The target was a BamE domain-containing protein from Gammaproteobacteria, annotated as an outer membrane protein assembly factor. Its site was a face of β-strands bordered by loops and a short helix. The binder was a nanobody, numbered here sequentially along its chain. All structures were computed rather than measured, and every statement about binding is a prediction drawn from a modeled interface.

Target: MSSVFSSRTGTEVTTEQLASFKFGKTTREDVVSAIGNPTRKSELMGKEIWTYYFTMSTALGANRDENTVFEFDKKGVLLNAYKAGAMPGDSGNPLLNAAGR

Starting nanobody: QVQLVETGGGLVQTGGSLRLSCKASGRTDNVNIMGWFRQAPGKERDFVAKINLYIDTTTYADSVKGRFTISRDNASNMVYLLMNNLKPEDTAVYYCAARTIFGRPGSGPESYDYWGQGTQVTVSS

This is the structural model for those sequences.
């Protein structure tokens, strides 16, 4: 991989950064302080959803496009955080698991 | 649930242009990528272009770069594929596809959660 010939857009959330957040304790404000504002805020089933989109391509055409999803309760406390589609049958997204992945 | 409806297909001469449209309706709040695929008879469904609806980043297959342009109209939930300098090898059924923020990343059809029924594009010599 050569970073000299790559194009990067959005916010990459690393596995180390994800591991630094505490479910049930981390707040919206803590996440902003650590990684900035999300690409988009939305709602699903009463939860506030933050999406961090990241894309990278190289001169050789290799591409990454990733969503990192944060779910907050109504009080703004982190319930879950995960990279979308990360693991079959063991994702942190109950809707994907319930839909029969 | 998301419904996708393609329009704009048809017959066009080599060198001509055509614009495909895809209207998304239903629960579209968490759809963040829309794209186009195409399938010629007896072939697999091939990636053509995609756009990220949150930040407007676009990606194209090498075979269409410089000739095709994907764009969107946020106000109408429409995504377009402008196809210029068409060639007979562009003949295919073109499908609109959508990925939610929860979908798995990738460039293949397996990374898209919703599909339209397709529209035929035929490029005559």
């Amino acid at each position: 991989m050569s970073s000299v010939f790559s194009s990067r857009t959005g916010t990459e959330v690393t596995t180390e950064q994800l591991a630094s957040f505490k479910f049930g304790k981390t707040t919206r404000e803590d996440v902003v302080s650590a990684i900035g504002n999300p690409t988009r805020k939305s709602e699903l089933m009463g939860k506030e959803i933050w999406t961090y989109y990241f894309t990278m391509s190289t001169a050789l055409g290799a591409n990454r496009d990733e969503n990192t999803v944060f779910e907050f309760d109504k009080k703004g406390v982190l319930l879950n955080a995960y990279k979308a589609g990360a693991m079959p049958g063991d994702s942190g997204n109950p809707l994907l698991n319930a839909a029969g992945r | 649930q998301v419904q996708l409806v393609e329009t704009g297909g048809g017959l066009v001469q080599t060198g001509g242009s055509l614009r495909l449209s895809c209207k998304a309706s239903g629960r579209t709040d968490n759809v963040n990528i829309m794209g186009w695929f195409r399938q010629a008879p007896g072939k697999e469904r091939d990636f053509v272009a995609k756009i990220n609806l949150y930040i407007d980043t676009t990606t194209y297959a090498d075979s269409v770069k410089g000739r095709f342009t994907i764009s969107r109209d946020n106000a109408s939930n429409m995504v377009y594929l402008l196809m210029n300098n068409l060639k007979p090898e562009d003949t295919a059924v073109y499908y609109c596809a959508a990925r939610t923020i929860f979908g798995r990343p990738g460039s293949g059809p397996e990374s898209y959660d919703y599909w339209g029924q397709g529209t035929q594009v035929t490029v005559s010599s």

Each variant was compared with the parent sequence, the best design up to that point. Replaced residues belong to the binder, and the residues they contact belong to the target.

The first variant was Asp29→Asn + Phe102→Ala + Pro105→Leu. In CDR3, Phe102 had rested against the target's Leu44, Val69, Tyr82 and Leu96, while the other two only grazed the surface. Predicted affinity fell sharply, and no reliable pose emerged. Removing a ring from that hydrophobic patch was a plausible cause, though the replacements were not separated.

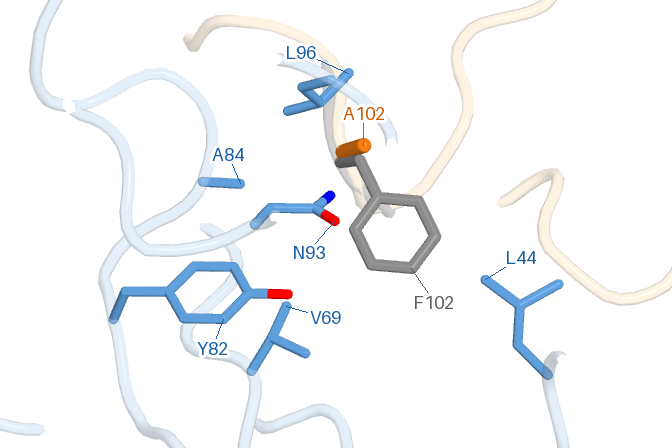
Phe102→Ala, laid onto the earlier pose near target Leu44, Val69 and Tyr82, with the old side chain gray, the new one orange and target residues blue. The close-ups each come from a single predicted structure, whose polar contacts are dashed; the discussion ignores those that don't recur across predictions.

Next came Tyr54→Trp + Ile55→Trp + Arg104→Gln. In CDR2, Tyr54 had lain against Thr39, Arg40 and Thr51, and Ile55 against Tyr53; Arg104 made only glancing contact. In silico, affinity was on par with the parent sequence, which was retained. Both tryptophans reached additional target residues, so more contact did not by itself mean better predicted binding.

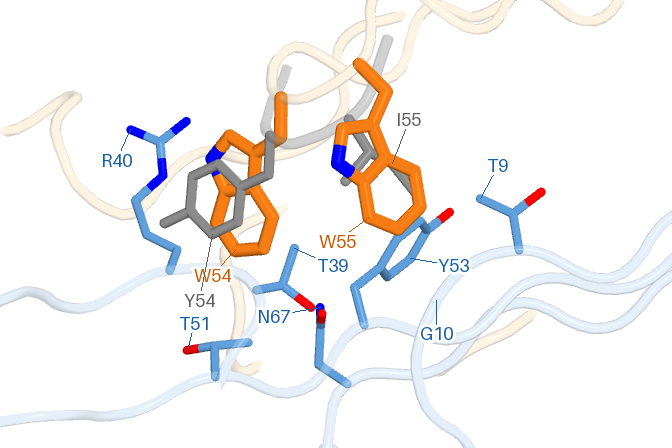
Tyr54→Trp + Ile55→Trp beside target Thr39, Arg40, Thr51 and Tyr53.

Asn30→Tyr + Phe102→Trp changed a CDR1 residue that hydrogen-bonded to Ser42, along with the ring on the hydrophobic patch. Binding rose, per the model, and this became the parent sequence. Tyr30 covered Ser42, Glu43, Leu44 and Leu95 and bonded to the Glu43 backbone. Trp102 reached Asn93, Pro94 and Leu95 and hydrogen-bonded to Tyr82. Both rings probably suited this mixed surface by pairing bulk with a polar group.

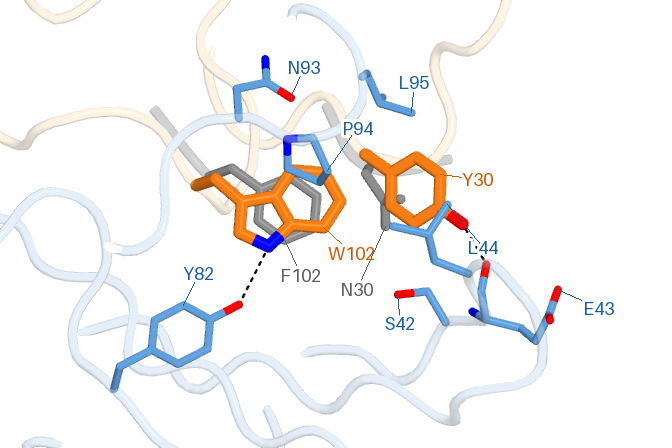
Asn30→Tyr + Phe102→Trp around target Glu43, Leu44, Tyr82 and Leu95.

In Thr57→Trp + Arg104→Phe, the threonine had touched Thr9 and the arginine had brushed Gly85. The modeled complex bound less tightly than that of the parent sequence. Trp57 added Thr55, and Phe104 settled on Gly85 and Pro88, so the contacts did not explain the decline.

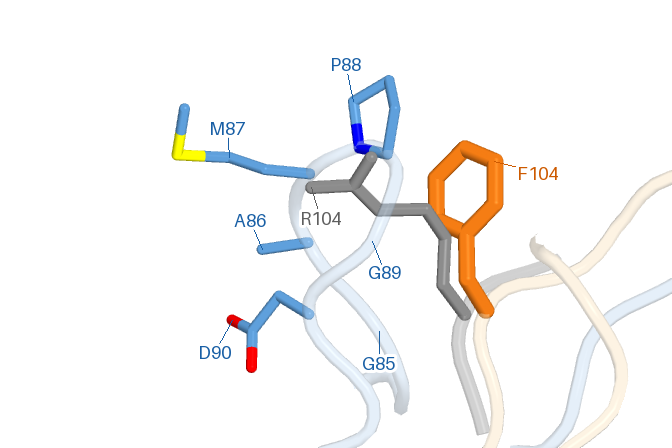
Arg104→Phe beside the target loop from Gly85 to Asp90.

Arg99→Asp + Ile101→Tyr altered two CDR3 residues. Arg99 had formed a salt bridge with Asp65, and Ile101 had pressed on Thr51 while its backbone bonded to Asn67. With this pair, predicted affinity fell steeply and no dependable pose remained. Repulsion between aspartates or crowding by the tyrosine could have been responsible.

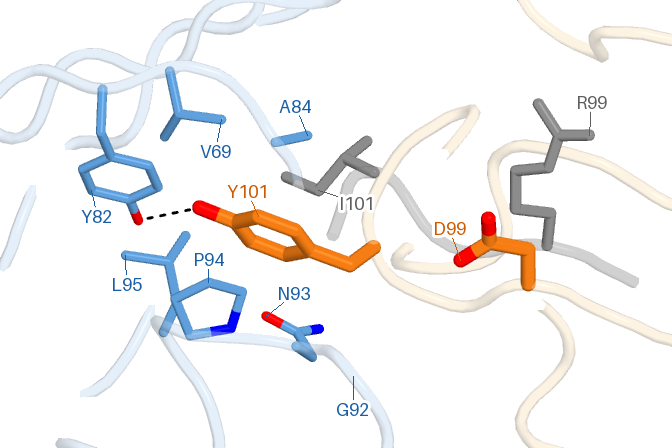
Arg99→Asp + Ile101→Tyr, with target Val69, Tyr82 and Gly92 to Leu95.

Tyr30→Leu + Arg99→Glu + Gly106→Arg changed the ring lying over Leu44, the arginine paired with Asp65, and a glycine skimming that same aspartate. Computed affinity declined far below the parent's, without a credible pose. An acid again replaced Asp65's partner, but the lost ring or the lost flexibility of glycine might also have mattered.

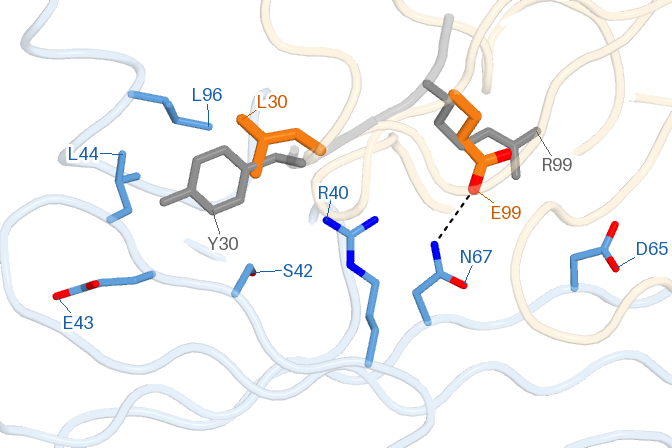
Tyr30→Leu + Arg99→Glu, with target Ser42, Leu44 and Asp65.

Thr100→Asn + Trp102→Asn + Asp113→Thr followed. Thr100 had hydrogen-bonded to Asn93, Trp102 had covered the hydrophobic patch, and Asp113 had lightly touched Asn93 and Leu96. Binding dropped heavily in the model, which found no convincing pose. A small amide was probably a poor substitute for tryptophan on a nonpolar surface.

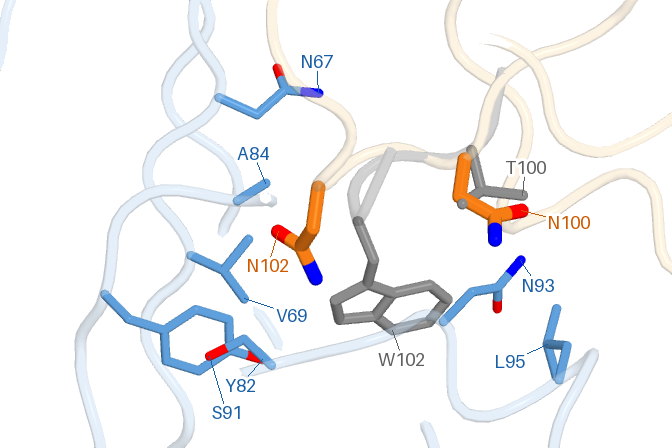
Thr100→Asn + Trp102→Asn, laid onto the earlier pose near target Val69, Tyr82 and Asn93.

Tyr54→Phe + Thr100→Ser + Trp102→Phe made conservative changes to residues facing Arg40, Asn93 and Tyr82, respectively. The complex was predicted to bind less tightly. Phe54 kept the same neighbors, but Ser100 lacked the bond to Asn93 and Phe102 lacked the bond to Tyr82. Those missing hydrogen bonds may have accounted for the loss.

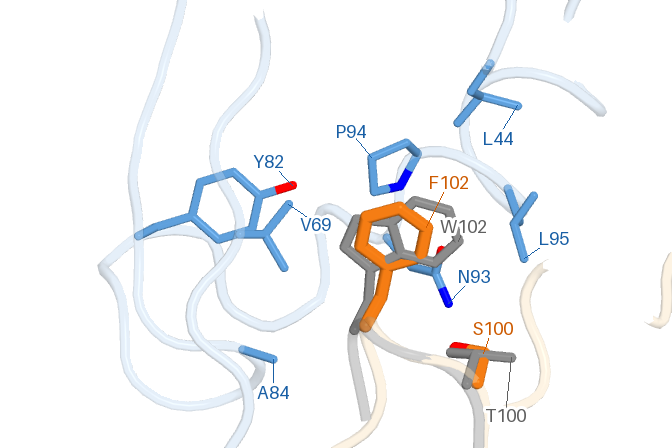
Thr100→Ser + Trp102→Phe near target Leu44, Tyr82 and Asn93.

Tyr54→Ala + Arg99→His + Ile101→Ser changed two residues resting on Thr51, plus the arginine bridging to Asp65. Expected affinity fell a long way, and the binder had no trustworthy placement. Smaller side chains presumably left gaps, and histidine, being mostly uncharged, would stand in poorly for arginine.

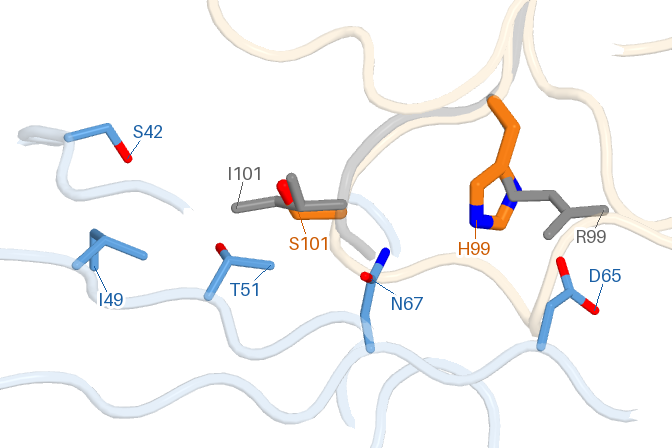
Arg99→His + Ile101→Ser, laid onto the earlier pose near target Thr51, Asp65 and Asn67.

Thr59→Tyr replaced a CDR2 residue that had no consistent target contact. In silico, affinity improved, and the tyrosine was carried forward. It lay against Asn63, and the binder's Lys50 gained a hydrogen bond to that same residue. The longer side chain apparently spanned a gap that threonine had left open.

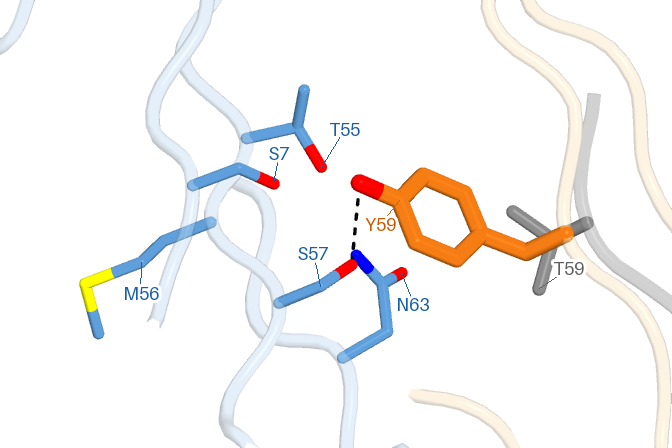
Thr59→Tyr near target Thr55 and Asn63.

Tyr54→Trp + Thr100→Ser + Gly103→Thr came next. Tyr54 had lain on Thr39, Arg40 and Thr51; Thr100 now only grazed Asn67 and Asn93, and Gly103 grazed Ala84 and Gly85. Modeled binding rose, and all three replacements entered the parent sequence. Trp54 kept the same partners, Ser100 bonded to Asn93, and Thr103 made only light contact. The binder's Arg104 also gained a bond to the Gly85 backbone, and its Asp113 settled against Leu96. CDR3 may have seated better, but no single replacement could be credited.

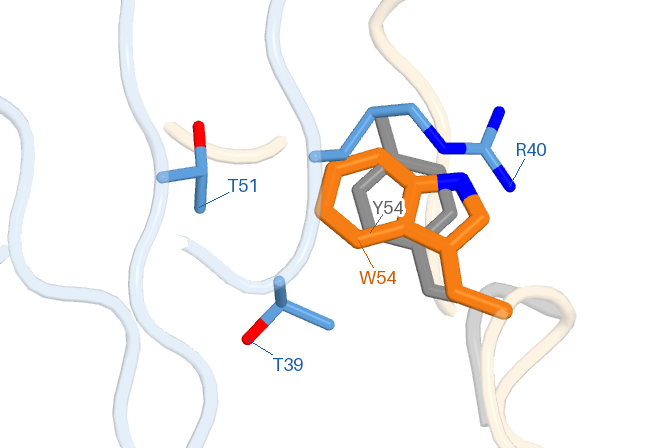
Tyr54→Trp against target Thr39, Arg40 and Thr51.

Trp54→Phe + Thr57→Tyr + Tyr59→Thr remodeled CDR2. Trp54 had covered Thr39, Arg40 and Thr51, Thr57 had touched Thr9 and Thr55, and Tyr59 had rested on Asn63 and bonded to the Gly61 backbone. The computed complex bound less tightly. Positions 54 and 57 kept their partners, but Thr59 missed Gly61 and the binder's Lys50 lost its bond to Asn63, suggesting that tyrosine's reach mattered.

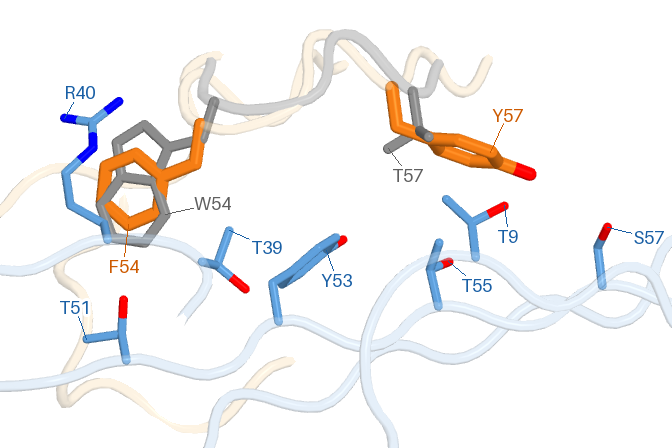
Trp54→Phe + Thr57→Tyr beside target Thr9, Arg40, Thr51 and Thr55.

Lys50→Tyr changed a residue that both hydrogen-bonded to Asn63 and formed a salt bridge with Asp65. With this replacement, predicted affinity fell sharply. Tyrosine preserved the hydrogen bond but not the salt bridge, and the binder's Arg27 lost contact with Leu95. Positive charge beside Asp65 was most likely what was missing.

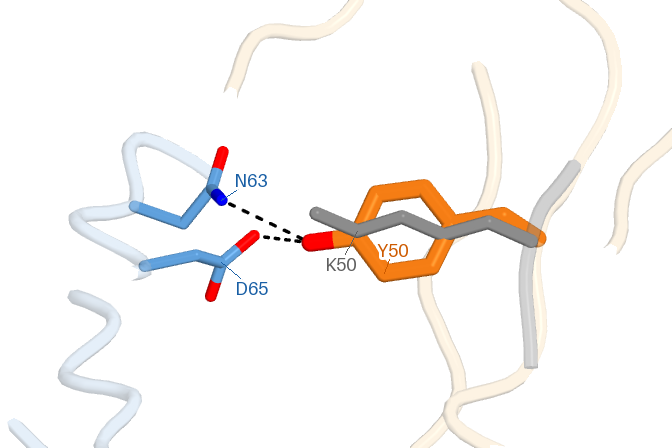
Lys50→Tyr facing target Asn63 and Asp65.

In Tyr59→Ala + Asp113→Leu + Tyr114→Ser, Tyr59 had engaged Gly61 and Asn63, while the other two each bonded to Asn93 and leaned on Leu96. In silico, affinity declined drastically, with no reliable pose. Disturbing two separate parts of the interface at once was probably too costly.

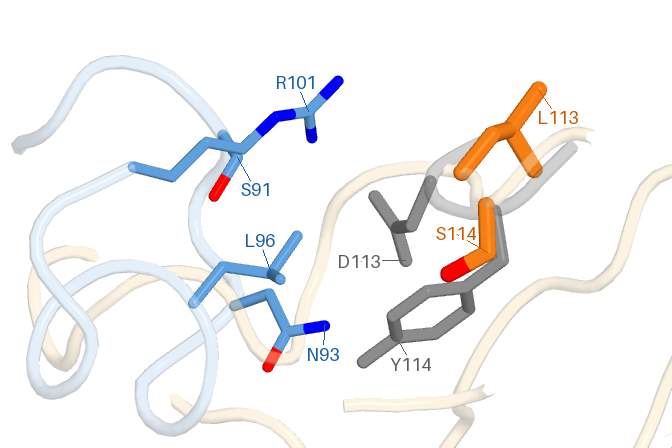
Asp113→Leu + Tyr114→Ser, laid onto the earlier pose near target Asn93 and Leu96.

Tyr30→Asn + Trp54→Tyr restored two starting residues, where the rings had covered Ser42 to Leu44 and Leu95, and Thr39, Arg40 and Thr51, respectively. Binding dropped, per the model. Tyr54 kept its partners, and Asn30 bonded to Ser42 and the Glu43 backbone but no longer covered the leucines. The binder's Trp102 also lost Asn93. Hydrogen bonds seemingly could not make up for lost packing.

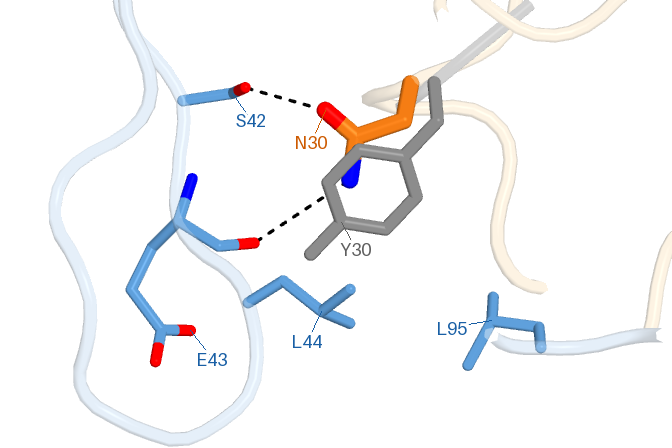
Tyr30→Asn beside target Ser42, Glu43, Leu44 and Leu95.

Thr103→Ser removed one methyl group from a residue that only brushed Ala84, Gly85, Ser91 and Asn93. The complex was predicted to bind far less tightly. The binder's Ser100 lost Asn93 and its Thr57 lost Thr9 and Thr55, while its Gly106 and Ser107 gained backbone bonds to Asp65 and Asn63. Such scattered changes suggested that threonine helped set the shape of CDR3, since its own contacts explained little.

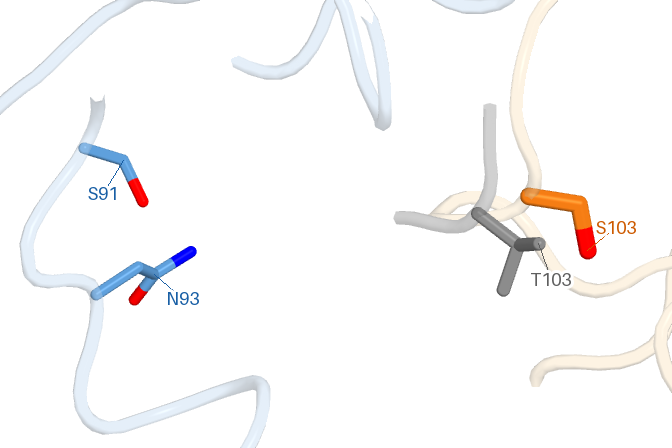
Thr103→Ser near target Ser91 and Asn93.

Ile33→Arg + Tyr59→Phe + Asp113→Arg changed residues touching Tyr53, Gly61 and Asn93, respectively. Predicted affinity fell steeply, and no credible pose was found. Phenylalanine lacks tyrosine's hydroxyl, and either long, charged arginine might have fitted badly; their effects could not be separated.

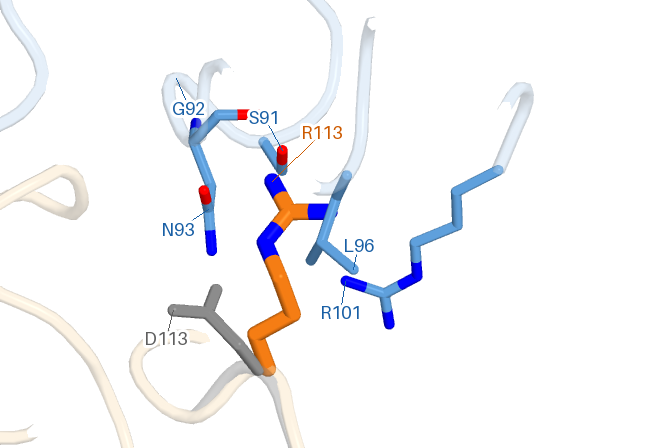
Asp113→Arg, laid onto the earlier pose near target Asn93, Leu96 and Arg101.

Tyr59→Thr + Trp102→Phe reverted the residue bonded to Gly61 and the ring spanning Leu44, Val69, Tyr82 and Gly92 to Leu95. Computed affinity declined relative to the parent sequence. Thr59 bonded to Asn63 but missed Gly61. Phe102 kept only Leu44 and a backbone bond to Gly85, and the binder's Tyr30 and Ser100 also lost contacts. The larger ring may have helped hold its neighbors in place.

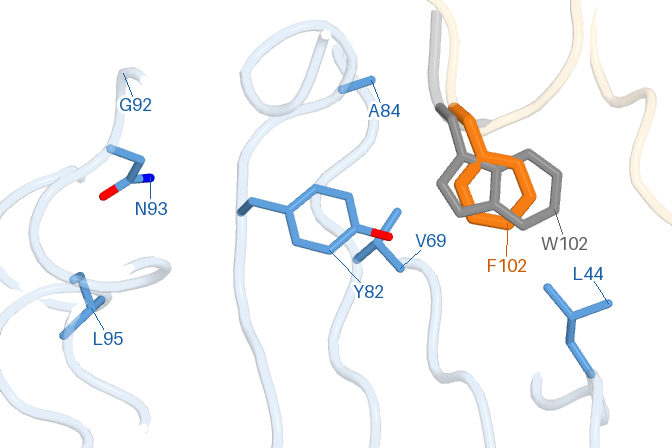
Trp102→Phe near target Leu44, Val69, Tyr82 and Leu95.

Ile101→Tyr, on its own, replaced the residue that pressed on Thr51 and bonded through its backbone to Asn67. Modeled binding dropped severely, leaving no dependable pose. The site probably had no room for a ring. This also meant that the earlier result for Arg99→Asp + Ile101→Tyr could not be blamed on charge alone.

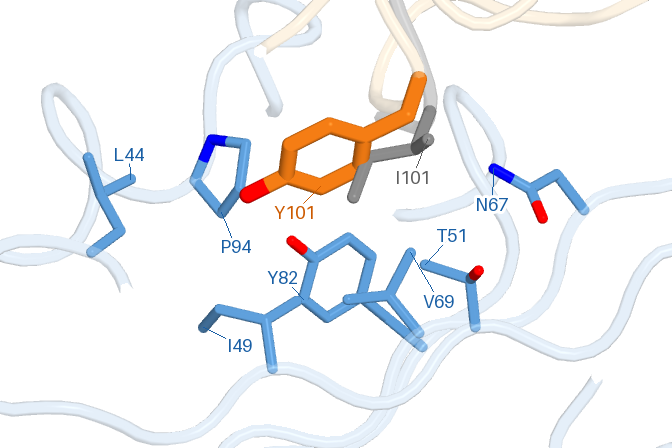
Ile101→Tyr among target Leu44, Ile49, Thr51, Asn67 and Val69.

The best design carried Asn30→Tyr + Tyr54→Trp + Thr59→Tyr + Thr100→Ser + Phe102→Trp + Gly103→Thr. It was predicted to bind far better than the start, with a confidently modeled interface.

Final nanobody: QVQLVETGGGLVQTGGSLRLSCKASGRTDYVNIMGWFRQAPGKERDFVAKINLWIDTTYYADSVKGRFTISRDNASNMVYLLMNNLKPEDTAVYYCAARSIWTRPGSGPESYDYWGQGTQVTVSS

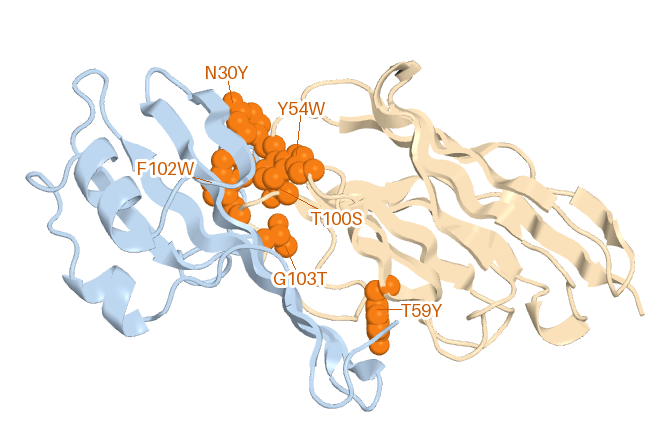
The final complex, with the target pale blue, the binder pale orange and side chains that differ from the start as orange spheres.

The predictions favored large aromatic side chains with a polar group at binder positions 30 and 102, covering the target's Leu44 and Leu95, and a tyrosine at 59 reaching its Gly61 and Asn63. They favored lysine at 50 opposite the target's Asp65, isoleucine over tyrosine at 101, and threonine over serine at 103. With support only from combined replacements, they also favored arginine at 99, an aromatic at 54, and hydrogen-bonding residues at 100, 113 and 114 facing the target's Asn93. They argued against removing positive charge near Asp65, shrinking the ring at 102, crowding position 101, and adding bulk merely to gain contacts.